The starting design is an antibody Fv modelled against parvalbumin alpha, a small calcium-binding protein. Its heavy chain (HC) and light chain (LC) are each numbered sequentially.

Target: MSMTDLLSAEDIKKAIGAFTAADSFDHKKFFQMVGLKKKSADDVKKVFHILDKDKSGFIEEDELGSILKGFSSDARDLSAKETKTLMAAGDKDGDGKIGVEEFSTLVAES

Starting design: VH: QVQLVQSGAEVKKPGASVKVSCKAFGYKFTDRWIHWVRQAPGQGLEWVGWIDPGDTETRYAQKFQGRVTMTRDTSISTAYMELSRLRSDDTAVYYCARSKPVSGVAMKSWGQGTMVTVSS VL: DIQMTQSPSSVSASVGDRVTIACQASQYVDNRLNWYQQRPGKAPQLLIYAADNLKSGVPSRFSGSGSGTDFTLTINSLQPEDFATYYCQQSYSERYTFGGGTKLEIK

Backbone model:
């Protein structure tokens, strides 16, 4: 299963293109633009599993910095500041990783 | 931020034991596995095993079964590797490294290494 | 245990060259294949995890490919800092194993 089986390639392109400027990434706007907020809870979980490249069940901060590449391989990495902001938003337990339930909550609260 | 700091170099005689320490900084020590990897002078990397600091579960490479013991002290965020009945071919740099607390993943943050020399 | 065979054991190359390093597993390892770089006198560092995913901060001139038993690390347009030893490592089994390493030297 690929990301474009779940999300529109055009929406992905537009969403990534909106955040090319340094420190411009806004996860709430990104999830809305890419169409993820309108997906079922099950589809959000499927997106998480696509992003979880090592099949560990968790996304750590250094992997989170490459989150846009999970949507399009040509996308930029997030800056350290953007990555910390996103980790703080998603890591409710403070354990330095985001699991599928934390990701689902992050999308739902966006 | 994440840092693993290892104990200093050791010189041992054949038949002795050595215990190397690895102190963790910048994260909750019990939330990640600690692996041990060694490298003999001029040689490649060799995985020794891992410990889960949360429950002390371990897995050792076949070669080290019966000679290695991995432990930890959560009050000081420190993992240990003890190797017994040392021989000259145990001379190596011993590294600790951390990973996510699951099977199947890579080792990320690495300590600086501890040289253990076994000689008569 | 799963044996990991790297080839070549060493390679001489010039800055700007393209280098390919092979890694073969004795058994199926899916995509659970990681690559590490070790500069002289330093600890290893993760480059690529799960066959083809670059660790954050690793330059895009590095790439990984393969699945199953046959894997490749490619370095495009070598830079002076790339002269190091490279190790593949399988994380598929409960007991991890490394390849023998490939030393990349200046020609």
């Amino acid at each position: 299963m690929s990301m474009t089986d779940l999300l529109s390639a055009e929406d992905i392109k537009k969403a990534i293109g909106a955040f090319t400027a340094a420190d411009s990434f806004d996860h709430k706007k990104f999830f809305q633009m890419v169409g993820l907020k309108k997906k079922s809870a099950d589809d959000v979980k499927k997106v998480f599993h696509i992003l979880d490249k090592d099949k560990s069940g968790f996304i750590e901060e250094d992997e989170l910095g490459s989150i846009l590449k999970g949507f399009s391989s040509d996308a930029r990495d997030l800056s350290a500041k953007e990555t910390k902001t996103l980790m703080a938003a998603g890591d409710k337990d403070g354990d330095g990783k985001i699991g599928v339930e934390e990701f689902s909550t992050l999308v739902a609260e966006s | 931020q994440v840092q693993l700091v290892q104990s200093g170099a050791e010189v041992k005689k054949p038949g002795a034991s050595v215990k190397v320490s690895c102190k963790a900084f910048g994260y909750k020590f019990t939330d990640r596995w600690i692996h041990w990897v060694r490298q003999a002078p001029g040689q490649g990397l060799e995985w020794v095993g891992w410990i889960d600091p949360g429950d002390t579960e371990t897995r050792y490479a076949q070669k080290f079964q019966g000679r290695v013991t991995m432990t930890r002290d959560t009050s000081i965020s420190t993992a240990y590797m003890e190797l017994s009945r040392l021989r000259s071919d145990d001379t190596a740099v011993y590294y600790c490294a951390r990973s996510k607390p699951v099977s199947g993943v890579a080792m990320k943050s690495w300590g600086q290494g501890t040289m253990v020399t076994v000689s008569s | 245990d799963i044996q990991m065979t790297q080839s070549p054991s060493s390679v001489s190359a010039s800055v700007g060259d393209r280098v390919t390093i092979a890694c073969q597993a004795s058994q199926y390892v899916d995509n659970r294949l990681n690559w590490y770089q070790q500069r002289p006198g330093k600890a290893p560092q993760l480059l690529i995890y799960a066959a083809d995913n670059l660790k954050s901060g690793v330059p895009s001139r590095f790439s990984g490919s393969g699945s199953g038993t046959d894997f490749t690390l490619t370095i495009n347009s070598l830079q002076p800092e790339d002269f190091a030893t490279y190790y593949c490592q399988q994380s598929y089994s409960e007991r991890y194993t490394f390849g023998g390493g490939t030393k990349l030297e200046i020609k």

All structures and binding effects here are computed predictions, and experiments might show otherwise.

The Fv sits on a largely acidic patch of loops and adjoining helix. HC R32, K100 and K108 form salt bridges that together reach target D54, E60, D62 and E63, while the light chain lies along target K53, D54 and K55.

## HC P101→N

Problem: What does HC P101→N do in CDR-H3?

Solution: Predicted affinity is lower than for the starting design, which remains the running best. Proline rests against target K97, whereas the mutant cannot be placed reliably. The ring may supply both packing and loop rigidity.

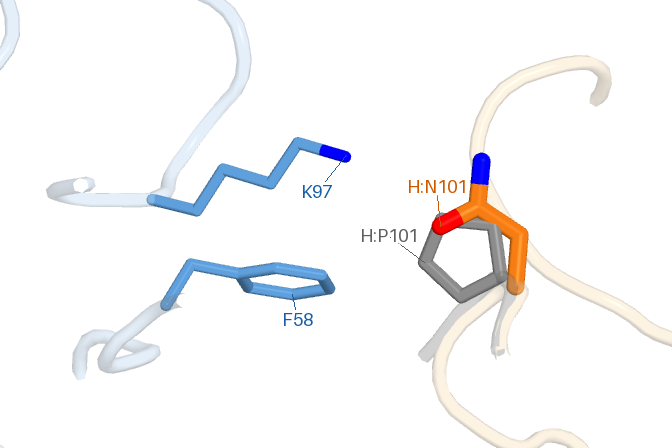
HC P101→N is shown near target F58 and K97, with the old side chain gray, the new one orange and target residues blue. The close-ups each come from a single predicted structure, whose polar contacts are dashed; the description keeps to bonds found in a majority of the models.

## HC R32→Y

Problem: Can an aromatic ring stand in for a charge in CDR-H1, with HC R32→Y?

Solution: This is predicted to diminish binding greatly. Arginine forms a salt bridge with target E60 and hydrogen-bonds to the backbone of target D95 and G96. The mutant's pose is uncertain, but neutral tyrosine cannot supply that bridge.

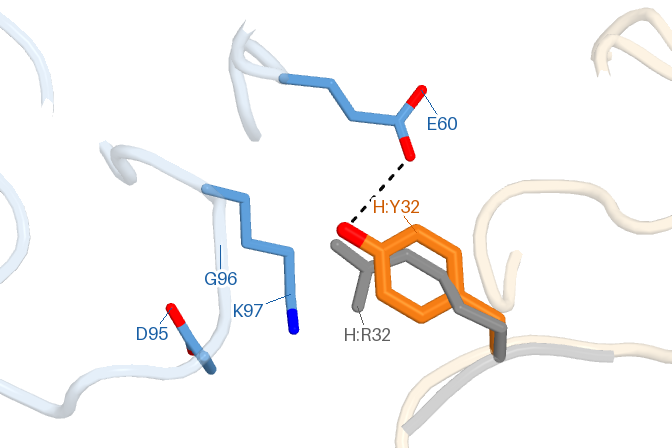
HC R32→Y is shown with target E60, D95, G96 and K97.

## LC A50→W

Problem: How does CDR-L2 respond to the larger side chain of LC A50→W?

Solution: The mutant is far inferior by the score. Alanine lies against target D54, and no dependable pose emerges with tryptophan, perhaps for lack of room.

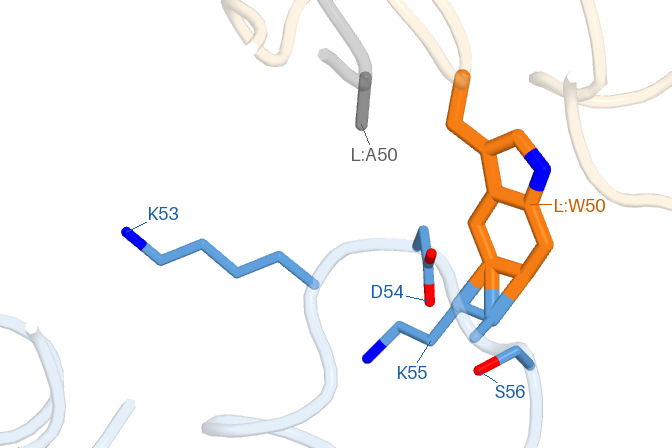
LC A50→W is shown with target K53, D54, K55 and S56.

## HC R32→N

Problem: What about a compact polar residue in CDR-H1, HC R32→N?

Solution: Predicted affinity is much lower. The binding geometry is unresolved, but asparagine is uncharged and probably too short to link target E60 with the D95 and G96 backbone as arginine does.

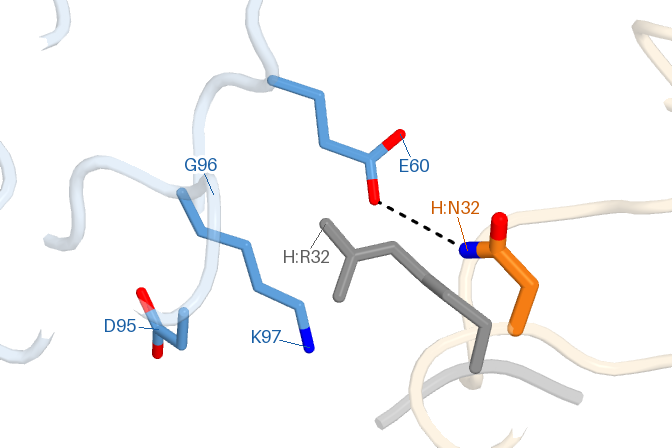
HC R32→N is shown with target E60, D95, G96 and K97.

## HC V105→A

Problem: What follows from trimming a CDR-H3 side chain with HC V105→A?

Solution: The replacement is predicted to be strongly deleterious. Valine presses against target D54, and the alanine mutant has no trustworthy pose. The two lost methyl groups may fill space or support the loop.

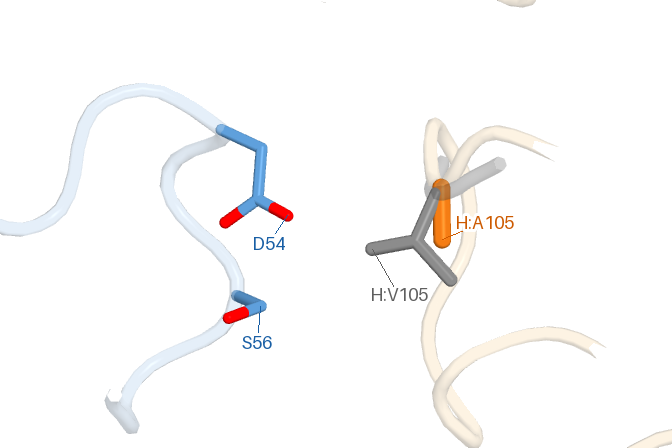
HC V105→A is shown with target D54 and S56.

## HC K100→N

Problem: How does exchanging an amine for an amide, HC K100→N, fare in CDR-H3?

Solution: It is far inferior to the running best by the score. Lysine pairs with target D54 and E63 and hydrogen-bonds to target S56 and the F58 backbone. Asparagine's placement is doubtful, but a short, neutral residue seems unlikely to sustain this network.

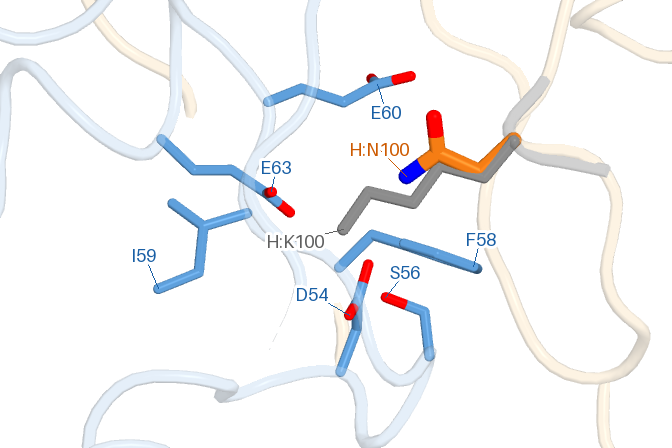
HC K100→N is laid onto the earlier design's pose, with target D54, S56, F58, I59, E60 and E63.

## LC Y49→W

Problem: Does swapping framework aromatics with LC Y49→W matter?

Solution: It is predicted to be about neutral, and tyrosine stays. Tyrosine touches target D54, while tryptophan also reaches K53 and E63. LC N31 gains a hydrogen bond to the target K53 backbone, but HC P101 loses contact with target K97, so the changes may cancel.

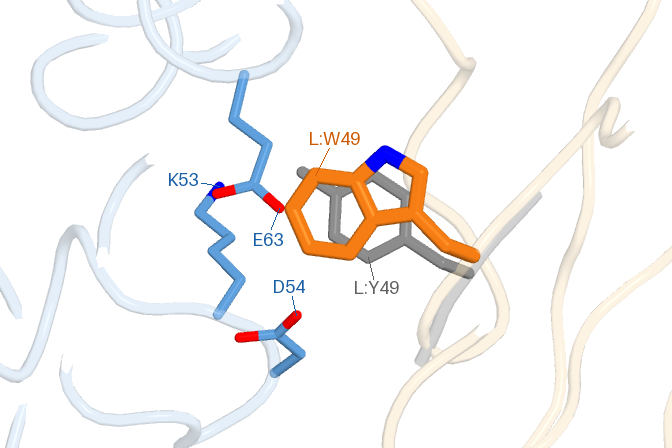
LC Y49→W is shown with target K53, D54 and E63.

## LC A50→Q

Problem: Does a flexible, polar side chain suit CDR-L2, as in LC A50→Q?

Solution: Predicted affinity is far lower. Alanine's fit against target D54 gives way to an uncertain pose. Since tryptophan behaves similarly, size is a likelier cause than polarity.

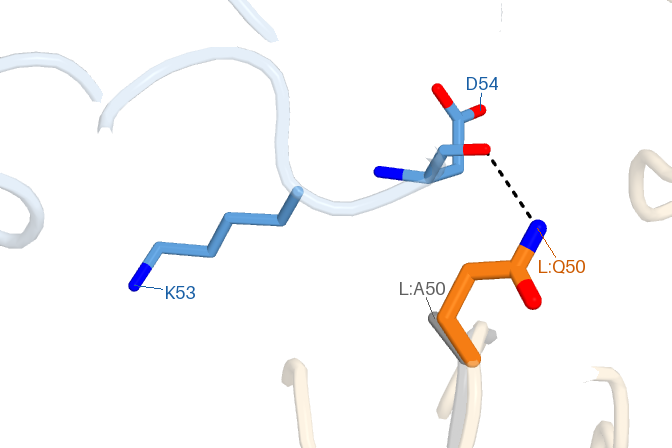
LC A50→Q is shown with target K53 and D54.

## HC D31→Y

Problem: What happens when HC D31→Y trades an acid for a ring in CDR-H1?

Solution: The trade is predicted to diminish binding. Aspartate only grazes target D95, and tyrosine cannot be positioned with confidence, so the contacts leave this unexplained.

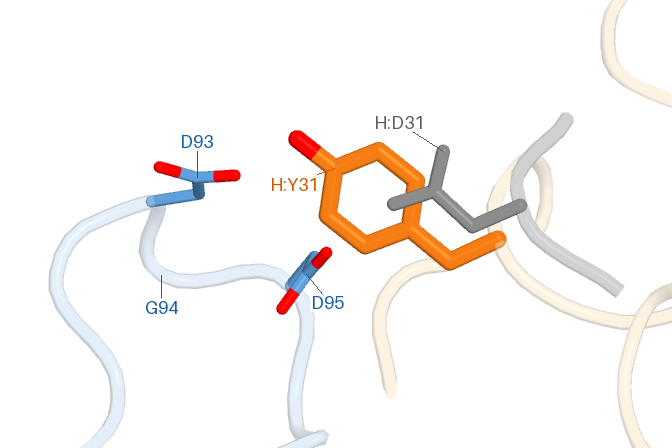
HC D31→Y is shown with target D93, G94 and D95.

## HC P101→Y

Problem: Can a different ring serve in CDR-H3, through HC P101→Y?

Solution: By the score, this mutant is far inferior. No reliable pose shows what replaces proline's packing against target K97. Tyrosine may both loosen the backbone and crowd the neighbouring HC K100.

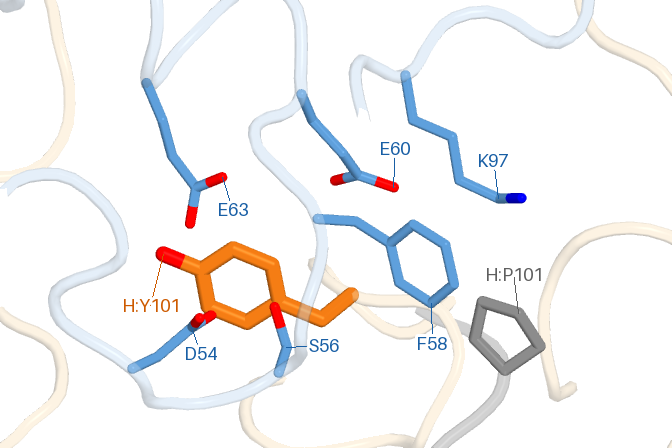
HC P101→Y is laid onto the earlier design's pose, with target D54, S56, F58, E60, E63 and K97.

## LC N31→D

Problem: What does a negative charge bring to CDR-L1 in LC N31→D?

Solution: Predicted affinity is higher, and this mutant becomes the running best. Asparagine merely brushes target K53 and K55, whereas the similarly sized aspartate forms a salt bridge with K55. LC R32 now also lies near that lysine, and the acid may offset their repulsion.

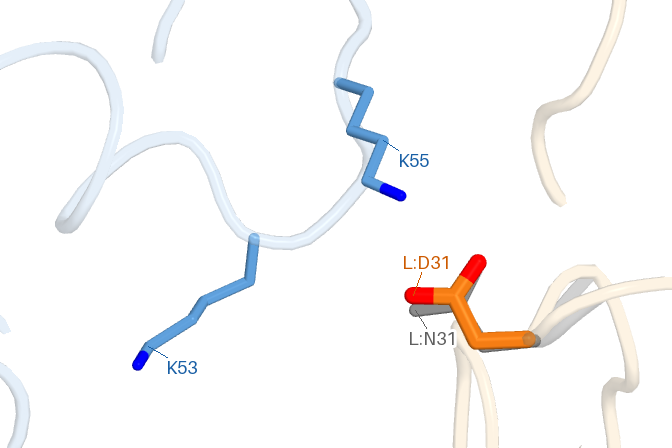
LC N31→D is shown with target K53 and K55.

## LC N53→R

Problem: With LC D31 carried forward, how does LC N53→R fare in CDR-L2?

Solution: It is predicted to be highly deleterious. Asparagine rests against target K53. The mutant's arrangement is uncertain, but a long, positive arginine could repel or crowd that lysine.

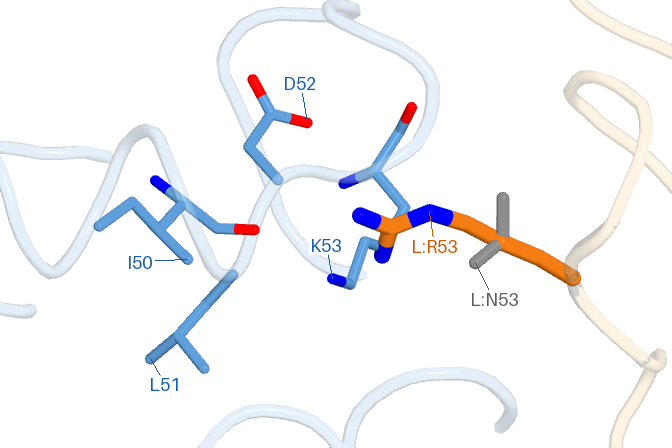
LC N53→R is laid onto the earlier design's pose, with target I50, L51, D52 and K53.

## HC P101→F

Problem: Does an aromatic without a hydroxyl, HC P101→F, suit CDR-H3?

Solution: Predicted affinity is much lower. Proline lies against target F58 in the running best, and phenylalanine yields no convincing pose. Taken with asparagine and tyrosine, this suggests that proline's compact, constrained shape matters.

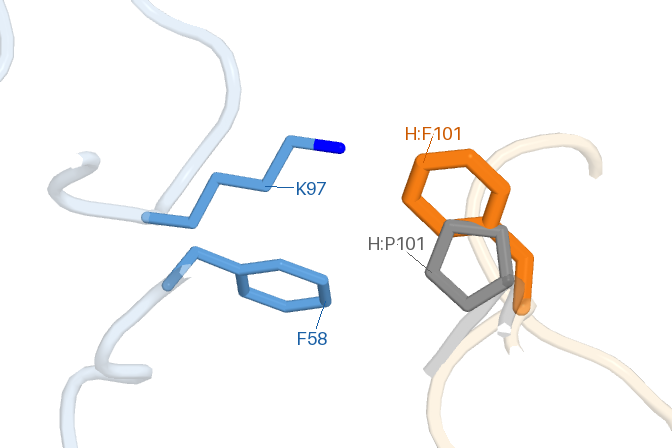
HC P101→F is shown with target F58 and K97.

## HC R32→Y with LC D31

Problem: How does HC R32→Y in CDR-H1 behave on the current running best?

Solution: It is predicted to diminish binding here too. Tyrosine hydrogen-bonds to target E60 and packs against E60 and K97, but arginine's salt bridge and backbone hydrogen bonds are gone. HC R98 gains a bridge to target E60, and HC K108 gains packing with target E63, apparently without making up the loss.

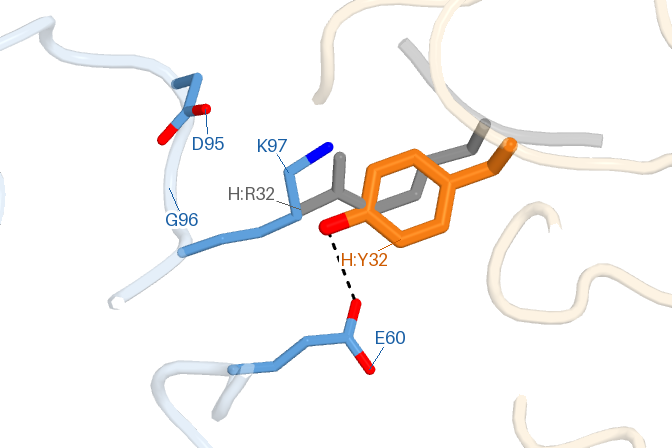
HC R32→Y is shown with target E60, D95, G96 and K97.

## HC D31→A

Problem: What if a CDR-H1 acid shrinks to a methyl group, HC D31→A?

Solution: This is predicted to be beneficial and joins the running best. Aspartate skims target D95, and alanine only lightly meets D95 and K97. Elsewhere, HC K28 now packs against target D95 and HC R32 against target E60, though LC D30 loses its bridge to target K55. Removing a like charge near D95 may help, provided the substitute lacks tyrosine's bulk.

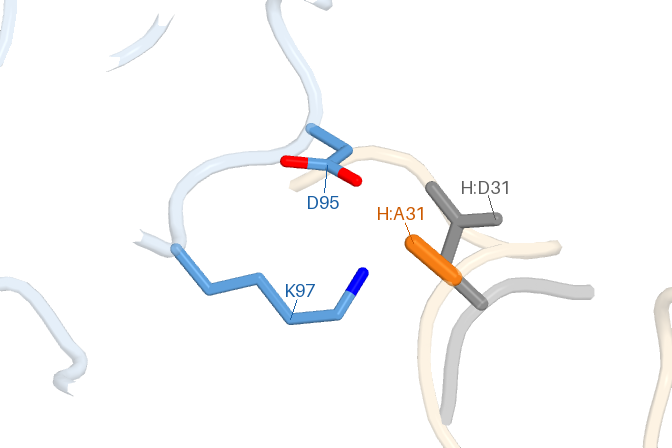
HC D31→A is shown with target D95 and K97.

## HC K28→D

Problem: What does reversing a CDR-H1 charge with HC K28→D do?

Solution: The mutant is inferior by the score, so lysine stays. Lysine leans on target D95, while aspartate makes no lasting contact. It is shorter and is probably repelled by this acidic loop.

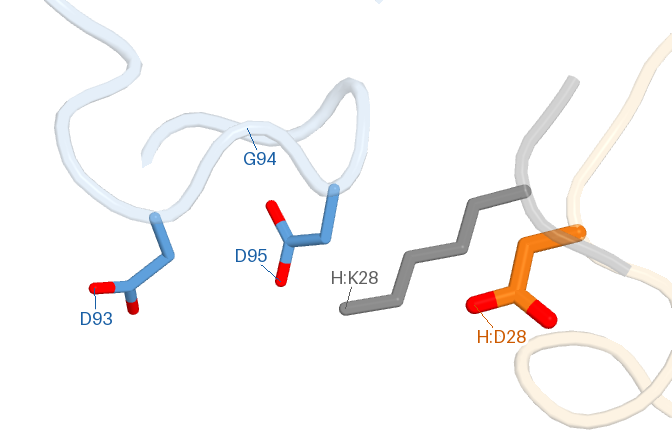
HC K28→D is shown with target D93, G94 and D95.

## HC D55→N

Problem: Does neutralizing a CDR-H2 acid through HC D55→N make a difference?

Solution: It is predicted to boost binding and is carried forward. Neither residue touches the target consistently, so contacts do not explain the gain. Weaker long-range repulsion from the acidic surface is one possibility.

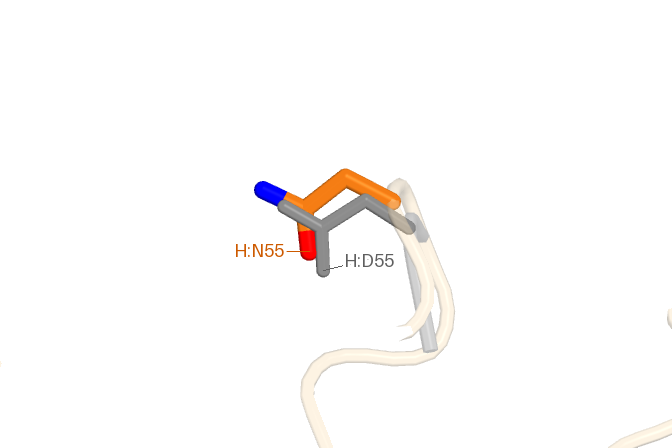
HC D55→N is shown with no target residue near enough to draw.

## LC A50→L

Problem: How does a branched aliphatic residue, LC A50→L, fare in CDR-L2?

Solution: Predicted affinity is far lower, and alanine stays. In the running best it scarcely meets target K53 and D54. Leucine packs against D54 and K55, and LC R32 no longer sits near target K55, but HC K108 loses its bridge to target E63. Extra bulk may shift the whole interface, consistent with tryptophan and glutamine.

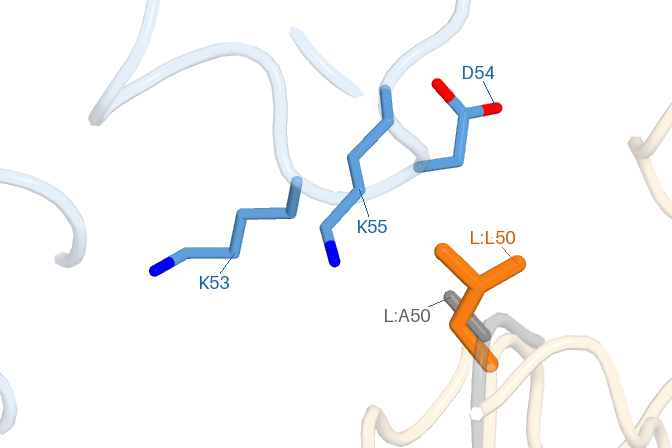
LC A50→L is shown with target K53, D54 and K55.

## The final design

The best of the series combines LC N31→D, HC D31→A and HC D55→N. It is far superior to the start by the score, and its interface is predicted with confidence.

Final design: VH: QVQLVQSGAEVKKPGASVKVSCKAFGYKFTARWIHWVRQAPGQGLEWVGWIDPGNTETRYAQKFQGRVTMTRDTSISTAYMELSRLRSDDTAVYYCARSKPVSGVAMKSWGQGTMVTVSS VL: DIQMTQSPSSVSASVGDRVTIACQASQYVDDRLNWYQQRPGKAPQLLIYAADNLKSGVPSRFSGSGSGTDFTLTINSLQPEDFATYYCQQSYSERYTFGGGTKLEIK

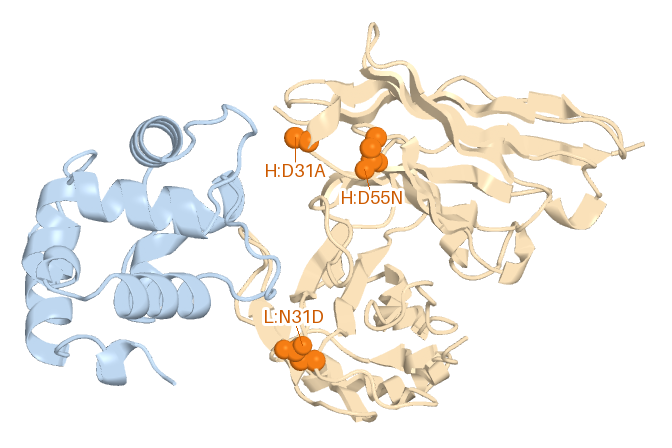
The final complex shows the target in pale blue, the binder in pale orange and side chains that differ from the start as orange spheres.

Against this target, the predictions favor long, positive side chains facing the acidic centre. HC R32 pairs with target E60, HC K100 with D54 and E63, and HC K108, which is never varied, with E60, D62 and E63. Around them, they favor proline at HC 101, valine over alanine at HC 105, and lysine over aspartate at HC 28. Either tyrosine or tryptophan serves at LC 49.

Near target K53 and K55 the preferred charge reverses, with aspartate favored at LC 31 and asparagine over arginine at LC 53. The predictions argue against enlarging LC A50, neutralizing HC R32 or K100, and keeping acids at HC 31 and HC 55, where a small alanine and a neutral asparagine, respectively, rank higher.